# Shaping an antibody around an arginine of MxaD

An arginine in a loop near the start of MxaD, a protein from Pseudomonadota, lay at the centre of the site modelled here. The starting antibody Fv reached it with both its heavy and light chains. All structures and binding outcomes below came from computation, and none was measured.

Target: MRALALAAAVVAMASGAATAHGPTRQKLVESVEIDKPVEKVWAVIGNFDALSKWHPVIASSVADKGNDIGSTRHLVLKAPGDPSFDEVLDKYDAGAHSYKYEIPKVDPKVLPVNNYTSTLSVSDNGKGGSTVEWKGAFYRGYMLNDPPEDLNDENSVKAVRGVYRAGLDNLKKVVETAP

Starting Fv: VH: EVQLVQSGPELKKPGASVKVSCKASGYTNTDVLLNWVRQAPGQGLEWMGWIDAKTGKTTYADDFKGRFVFSLDTSVSTAYLQISSLKAEDTAVYYCERSPSDPNWGQGTLVTVSS VL: DIQVTQSPSSLSASVGDRVTITCITSTDIKKFLNWYQQKPGKVPKLLISGALFRHPGVPSRFSGSGSGTDFTLTISSLQPEDVATYYCLQDDSWGETFGQGTKVEIK

Backbone model:
């Protein structure tokens, strides 16, 4: 089972000569415009345990301390073998409609990242709607100089982008079609 | 194998504006952040901020909010740094750098501001 | 912005000496710290990423250590070609911060 099973999306072509290098910090920002007020969007995404209610590849999301700092959400994925991992809430600001979390450890075959941190937020887009922004910062799934292709920088970014796009695109649909 | 080629040196007077370019050549991928870094003569490196090569969204370091504007022309794979209302203390080498790529720094652009 | 304090600002040592450069950050940045070497007139060169991981071609006398807020670059046996200014860079999330730099010279 490849880690890219989480990303419904893009098969990237392996580029050029494999050049050995140390891991570099990958940074990724994805967003979506939603034609609903910030409060409507935050009602869907704002609880740390809510991920499975809007993210199409998350089978379940259970947090042990709600939105308190240090809360751990256990994610089970919709993939063969029911792969899972934990995420820990680092910062929560309901007034700013934002939270930050990290993955302390994950099997790189499930998600090819190390030292992953992320922020999910929603803001007023000035047009009566909202911008939802999902930011990630991480190292590739293999930290030594000569990574296997599926654990290299490029495929690490593609895997995380696939997760972010699948979630954000479905969130737009869910929020905009709710009564 | 991406190379970053920056525009040539600039000599400007205080109060003028300057626009430094940073062109990506070779294999181009827009799924990266492009950083701008300043180094005044004899001084250390300062991170100025980044622009998302895919979306054009920007983040500025606190000391660079205002007169410094990053922009992007994706049709020619070129990023720009514009500095308005130039001051003598803006005299520096300005680098672009493709994070998170393997050491992918532009060669630097010297901007000199003197009366 | 995350503050980074690098020390010393300069040092002078003999060939063969062990050299240590430190960076302290204002907040926990885990291992999201890089070390760069800049020789006069050159662009900066990445030595170490992720606090610990040498970039290919970097001599084994260079090593990084630390996590959280305290980070160290060590040159186990200083060589003449190591004369340069060294910078740490914190790269936690949505911003970067260079340390002030450490100029290393041979006595």
């Amino acid at each position: 089972m490849r880690a890219l099973a989480l990303a419904a999306a893009v098969v990237a072509m392996a580029s050029g000569a494999a050049t050995a290098h140390g891991p570099t910090r990958q940074k990724l920002v994805e967003s979506v415009e939603i034609d609903k007020p910030v409060e409507k969007v935050w009602a869907v995404i704002g609880n740390f345990d809510a991920l499975s209610k809007w993210h199409p590849v998350i089978a379940s999301s259970v947090a042990d301390k709600g939105n308190d700092i240090g809360s751990t959400r256990h994610l089970v994925l919709k993939a063969p073998g029911d792969p899972s991992f934990d995420e820990v809430l680092d910062k929560y600001d309901a007034g700013a409609h934002s939270y930050k979390y990290e993955i302390p450890k994950v099997d790189p075959k499930v998600l090819p990242v190390n030292n992953y941190t992320s922020t999910l937020s929603v803001s007023d887009n000035g047009k009566g709607g909202s911008t939802v922004e999902w930011k990630g910062a991480f190292y590739r799934g293999y930290m030594l100089n000569d990574p296997p292709e599926d654990l290299n920088d490029e495929n690490s970014v593609k895997a995380v982008r696939g997760v972010y796009r699948a979630g954000l695109d479905n969130l737009k649909k869910v929020v905009e079609t709710a009564p | 194998e991406v190379q970053l080629v920056q525009s040539g040196p600039e000599l400007k007077k205080p109060g003028a504006s300057v626009k430094v370019s940073c062109k990506a050549s070779g294999y181009t991928n827009t799924d990266v952040l492009l950083n701008w870094v300043r180094q005044a003569p004899g001084q250390g490196l300062e991170w100025m901020g980044w622009i998302d090569a895919k979306t054009g969204k920007t983040t500025y370091a606190d000391d660079f909010k205002g007169r410094f504007v990053f922009s992007l022309d994706t049709s020619v794979s070129t990023a720009y740094l514009q500095i308005s209302s130039l001051k003598a203390e803006d005299t520096a080498v300005y680098y672009c750098e493709r994070s998170p790529s393997d050491p992918n720094w532009g060669q630097g652009t010297l901007v000199t501001v003197s009366s | 912005d995350i503050q980074v304090t690098q020390s010393p600002s300069s040092l002078s040592a003999s060939v063969g000496d062990r050299v240590t450069i430190t960076c302290i950050t204002s907040t926990d940045i885990k291992k999201f710290l890089n070390w760069y070497q800049q020789k006069p007139g050159k662009v900066p060169k990445l030595l170490i990423s992720g606090a610990l991981f040498r970039h290919p071609g970097v001599p084994s006398r260079f090593s990084g250590s630390g996590s959280g807020t305290d980070f160290t670059l060590t040159i186990s046996s200083l060589q003449p070609e190591d004369v340069a200014t060294y910078y740490c860079l914190q790269d936690d999330s949505w911003g970067e911060t260079f340390g002030q730099g450490t100029k290393v010279e041979i006595k």

Antibody residues carry the prefix H: (heavy) or L: (light) and are numbered sequentially along each chain; unprefixed residues belong to MxaD. Each design was built on the best one so far, called the reference, and compared with it.

## The loop around R25

The first design, H:K54E/H:D102T/L:F32D/L:S49M, was a much poorer predicted binder than the start. Originally, L:F32 lay against R25, N115, T117 and Y139, while framework residue L:S49 hydrogen-bonded to the P23 backbone. H:K54 paired with E30, and H:D102 touched H21. The new complex could not be modelled reliably, though losing an aromatic ring and crowding a backbone contact were both plausible costs.

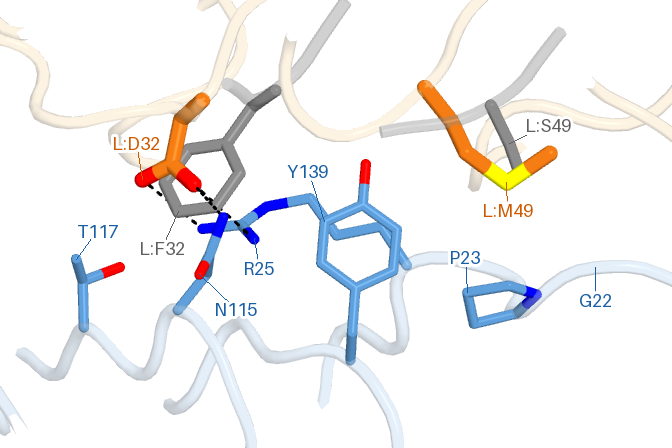
L:F32D and L:S49M near P23, R25 and Y139, with old side chains gray, new ones orange and target residues blue. Only one of the repeated predictions is pictured each time, with dashes for its possible hydrogen bonds; the text follows the consensus of the predictions, so the two can differ.

H:S99L/L:F53Y improved predicted binding and became the reference. The tyrosine in CDR-L2 kept the phenylalanine's contacts with P23, M143 and L144, whereas H:L99 found no lasting partner. Nearby, H:P103 gained T24 and L:H55 gained G22, so the benefit may have been indirect.

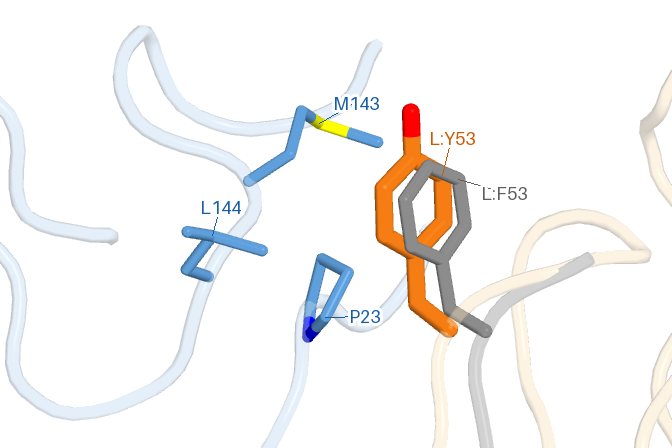
L:F53Y beside P23, M143 and L144.

With H:P100T/L:F32W/L:S49F/L:H55L, computed binding went down sharply. The reference had hydrogen bonds from H:P100, L:S49 and L:H55 to the G22–T24 stretch, with L:F32 against R25. No dependable structure emerged for the variant; larger rings at L:32 and L:49 may have been hard to accommodate.

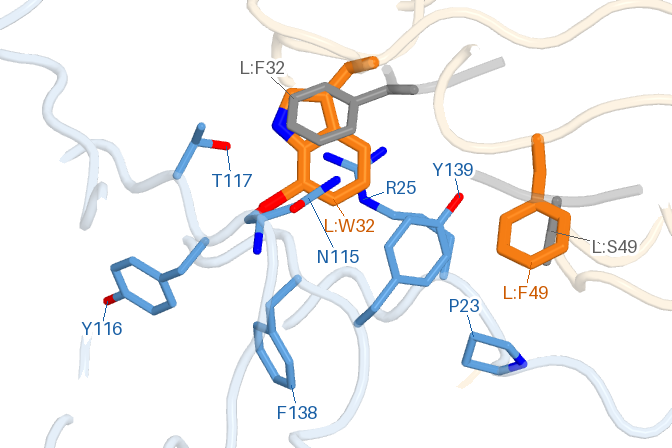
L:F32W and L:S49F near P23, R25 and Y139.

L:H55Q/L:W94F left predicted binding essentially unchanged, and the reference stayed. Glutamine preserved histidine's hydrogen bond to the G22 backbone and added one to P23. Phenylalanine covered much the same strand surface as tryptophan, including K27, V29 and K135, suggesting that either ring could serve.

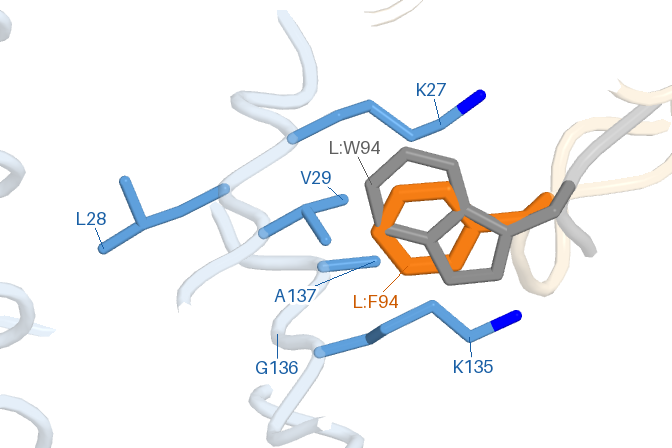
L:W94F against K27, V29 and K135.

H:P100L/L:H55R ranked worse. Leucine kept proline's backbone hydrogen bond to T24 but lost Q26, while arginine hydrogen-bonded to G22, P23 and T24. The antibody also shifted on the target, perhaps to fit the long, charged side chain. Extra hydrogen bonds did not guarantee a better design.

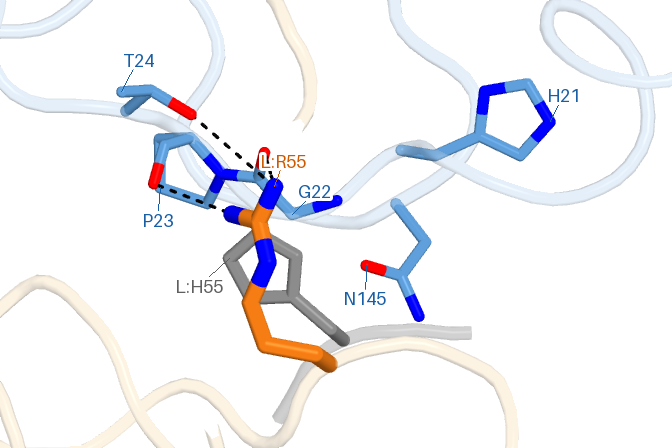
L:H55R beside G22, P23 and T24.

## The strands and the neighbouring helix

H:K57I/L:D92E was a better predicted binder and took over as the reference. In CDR-H2, isoleucine traded a salt bridge with E133 for contact with V29 and E30, a sensible setting for a branched hydrophobic group. In CDR-L3, the longer glutamate kept the salt bridge to K100 and made a backbone hydrogen bond to R25. H:D52 also paired with R161 on the helix, so several changes could have contributed.

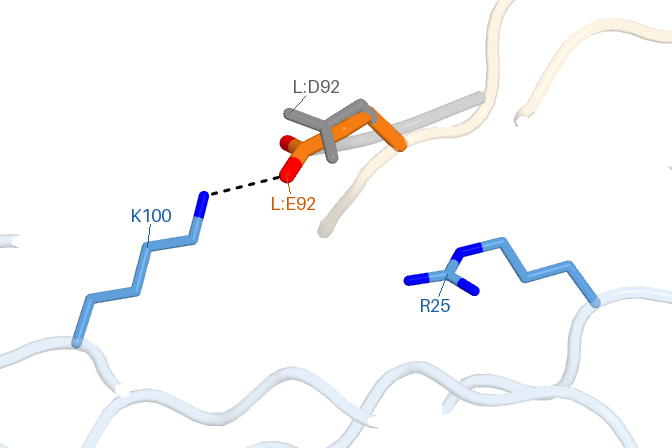
L:D92E with R25 and K100.

H:N29R/H:S101D/L:G50R/L:S93T ranked about level and was not kept. H:R29 reached Q26, D153 and E154, and L:R50 reached N115, Y139 and M143, where the old residues had made little contact. However, the replacements at H:101 and L:93 gave up hydrogen bonds to H21 and K100, respectively, and L:D91 lost its salt bridge to K27. Gains and losses may have cancelled.

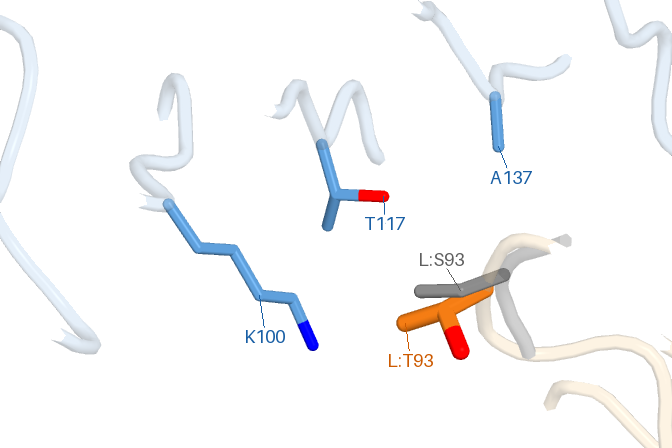
L:S93T near K100, T117 and A137.

Predicted binding was reduced by H:D31Q/H:S101L. H:D31 had touched V157 and formed a salt bridge with R161, but neutral glutamine only grazed the helix. Leucine retained the backbone bond to H21 and added contact with D153 and E154. Losing a charge pair while placing a hydrocarbon beside acids was probably a poor exchange.

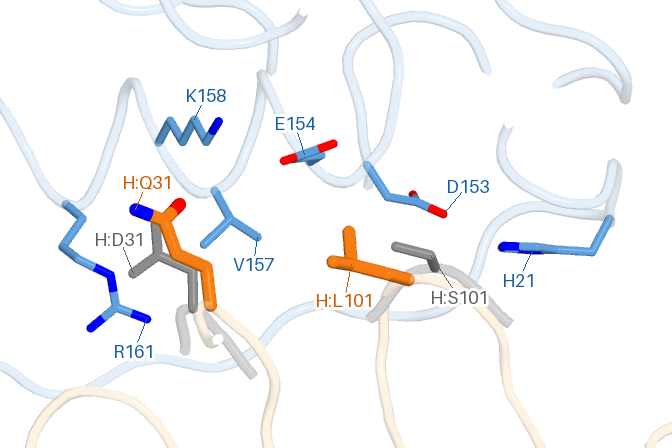
H:S101L and H:D31Q near H21, D153, E154 and R161.

Computed binding went down with H:K54T/H:I57L. Threonine scarcely reached R161, against which the longer lysine had rested, and leucine kept V29 but lost E30. The H:D52–R161 salt bridge disappeared too, suggesting that this region depended on side-chain reach and shape.

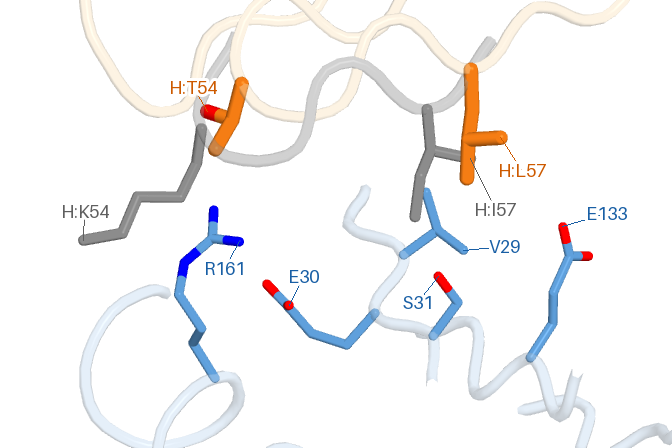
H:I57L and H:K54T near V29, E30 and R161.

## The P23 patch and the charged residues across the site

L:Y53F/L:E92S ranked far worse. The restored phenylalanine still met P23 and M143, and also touched L144. Serine, however, lost both the salt bridge to K100 and the backbone bond to R25, while L:D91 let go of K27. Weaker pairing with these basic residues seemed the likelier cause, although neither replacement was tested alone.

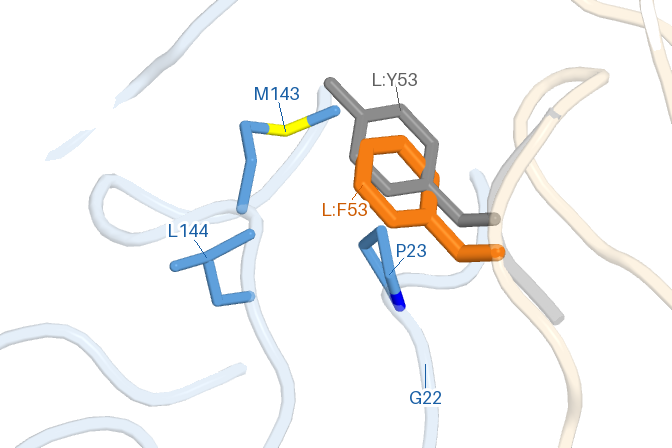
L:Y53F beside P23, M143 and L144.

L:S49L/L:H55K greatly reduced predicted binding. Leucine touched G22 but could not reproduce serine's hydrogen bond to P23, and lysine lost histidine's contact with G22. L:Y53 also came away from P23 and M143, as though the disturbance had spread across the patch.

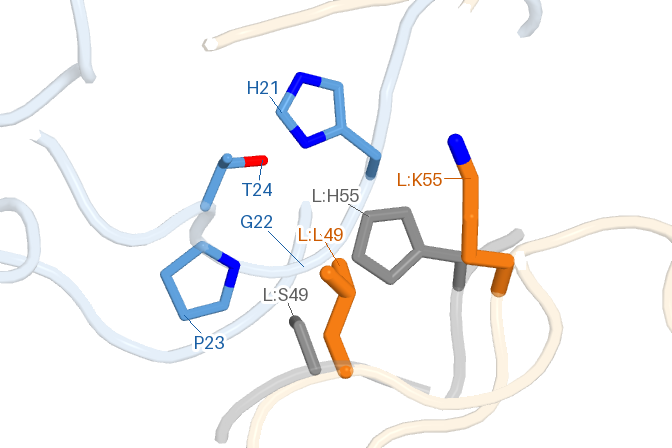
L:S49L and L:H55K along H21, G22 and P23.

Computed binding went up with H:K54Y/H:P100L, which became the reference. Tyrosine lay against R161 as lysine had, but offered an aromatic face without a repelling positive charge. H:D31 gained a backbone hydrogen bond to the same arginine. Leucine only brushed Q26, which proline had contacted more firmly. Its presence here suggested that the earlier decline with H:P100L owed more to L:H55R or to the surrounding sequence.

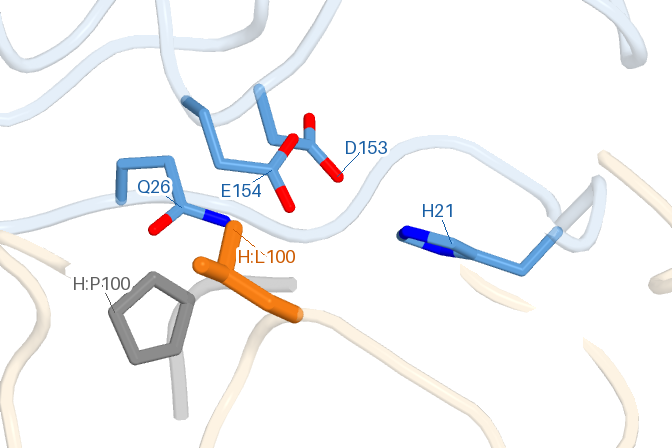
H:P100L near Q26, D153 and E154.

L:S49H/L:Y53T was a poorer predicted binder. Histidine touched P23 without serine's hydrogen bond, and threonine lost the ring's contacts with P23 and M143. This nonpolar patch appeared to need a side chain broad enough to cover it.

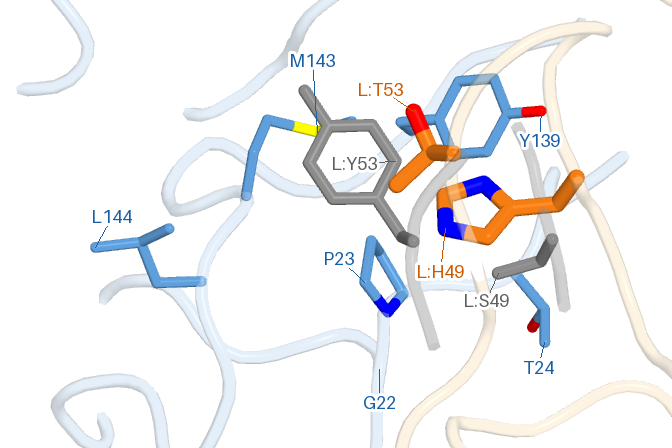
L:S49H and L:Y53T near P23, M143 and L144.

## The strand surface and the CDR3 loops

H:L33Y/L:S93Y ranked better and was carried forward. In CDR-H1, tyrosine kept leucine's contact with K27, added Q26 and hydrogen-bonded to the R25 backbone. L:S93 had only skimmed the strands, whereas L:Y93 lay across K100, T117, S118 and A137 and hydrogen-bonded to T119. Both rings seemed to fill unused space while placing a hydroxyl near a partner, although the L:E92–K100 salt bridge was lost.

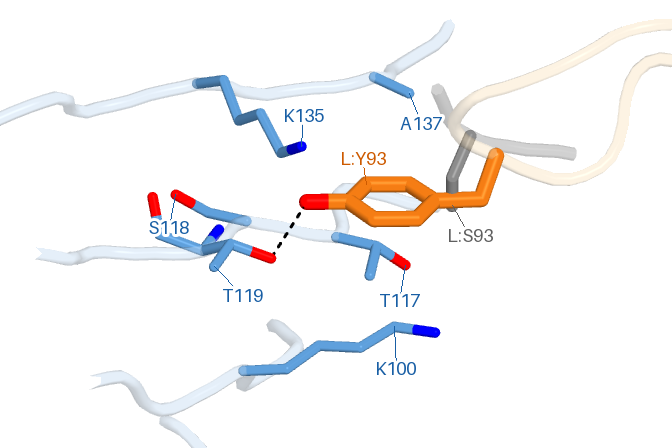
L:S93Y among K100, T117, T119 and A137.

Predicted binding held roughly steady with L:W94D/L:E96D, so the reference remained. L:D94 exchanged tryptophan's broad contact with K27–V29, K135 and G136 for salt bridges to K91 and K100. The shorter acid at L:96 still paired with K27. On this lysine-rich surface, charge pairing apparently could compensate for lost aromatic contact.

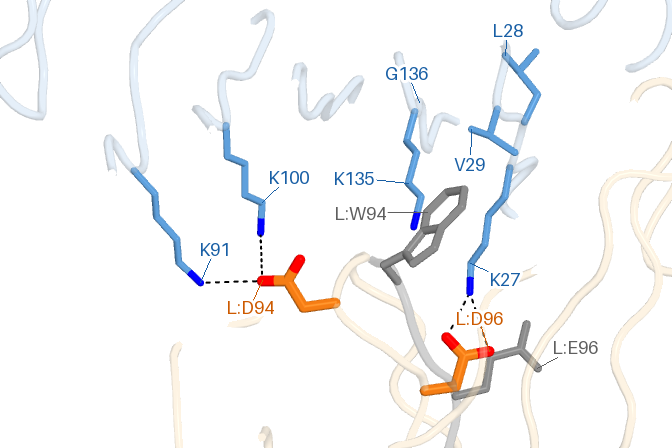
L:W94D and L:E96D near K27, K91, K100 and K135.

H:S101N/H:D102G/L:K31I/L:G95I improved predicted binding and became the reference. Asparagine kept serine's backbone bonds to H21 and D153 and fitted more closely against H21. Glycine loosened the contact of H:102 with H21 but removed an acid near D153. L:31 remained peripheral, and L:95 still had no steady partner. Elsewhere, L:G50 bonded to Y139, L:Y93 bonded to K27 and L:E92 regained K100. The loops may have settled differently, but no single replacement could be credited.

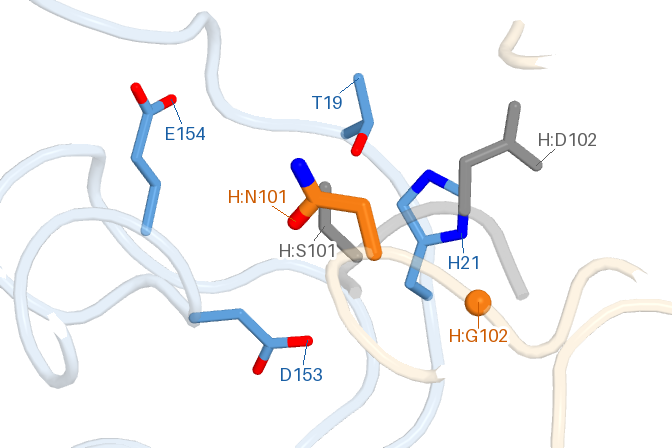
H:S101N and H:D102G near H21, D153 and E154.

L:F32H/L:D91S made little difference to computed binding and was not adopted. Histidine preserved the ring's contacts with R25, N115 and Y139, adding hydrogen bonds to R25 and Y139. Serine kept the backbone bond to R25 but exchanged the K27 salt bridge for a backbone hydrogen bond. L:Y93 lost K100 and T117, possibly offsetting any gain.

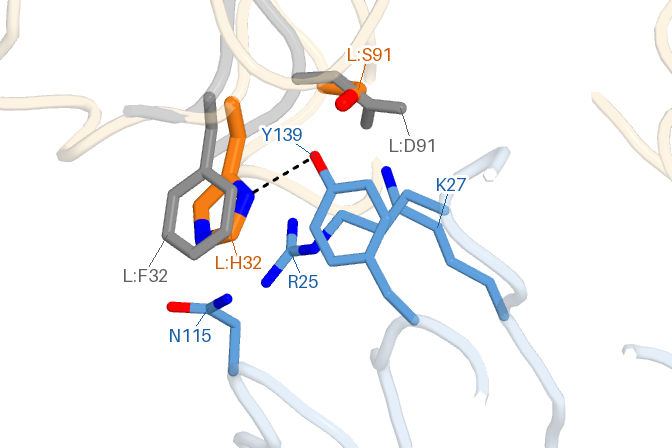
L:F32H and L:D91S around R25, K27, N115 and Y139.

## What MxaD asked of a binder

The best design was the reference established by H:S101N/H:D102G/L:K31I/L:G95I. It also carried H:S99L/L:F53Y, H:K57I/L:D92E, H:K54Y/H:P100L and H:L33Y/L:S93Y. It was a far better predicted binder than the start, with a confidently modelled interface.

Final Fv: VH: EVQLVQSGPELKKPGASVKVSCKASGYTNTDVYLNWVRQAPGQGLEWMGWIDAYTGITTYADDFKGRFVFSLDTSVSTAYLQISSLKAEDTAVYYCERLLNGPNWGQGTLVTVSS VL: DIQVTQSPSSLSASVGDRVTITCITSTDIKIFLNWYQQKPGKVPKLLISGALYRHPGVPSRFSGSGSGTDFTLTISSLQPEDVATYYCLQDEYWIETFGQGTKVEIK

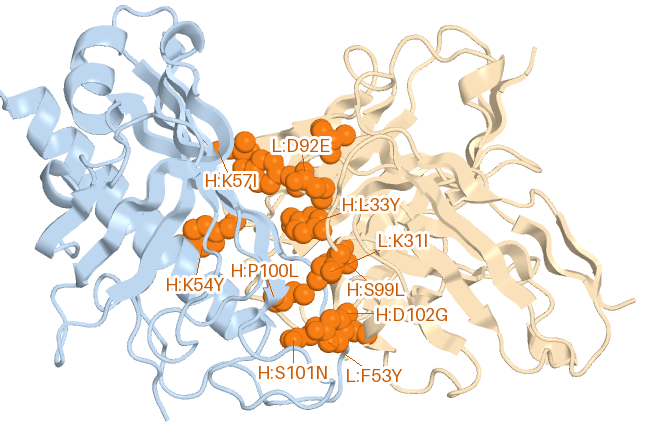
The final complex, with MxaD pale blue, the Fv pale orange and side chains that differ from the start as orange spheres.

Because replacements always came in groups, preferences at single positions remained inferences. Along the H21–R25 loop, the predictions favored a small hydrogen-bonding serine at L:49, histidine or glutamine at L:55, and a ring at L:53 over P23 and M143. Beside R25, phenylalanine or histidine suited L:32, while tyrosine at H:33 reached the backbone.

On the strands, they favored tyrosine at L:93 toward T119, isoleucine at H:57 against V29, and acids at L:92 and L:96 facing K100 and K27. L:91 and L:94 appeared more tolerant. Around R161, the preferred arrangement was tyrosine at H:54 with aspartates at H:31 and H:52.

The predictions argued against bulk at L:49, a long positive side chain at L:55, removing the ring at L:32 or L:53, and neutralizing H:31 or L:92.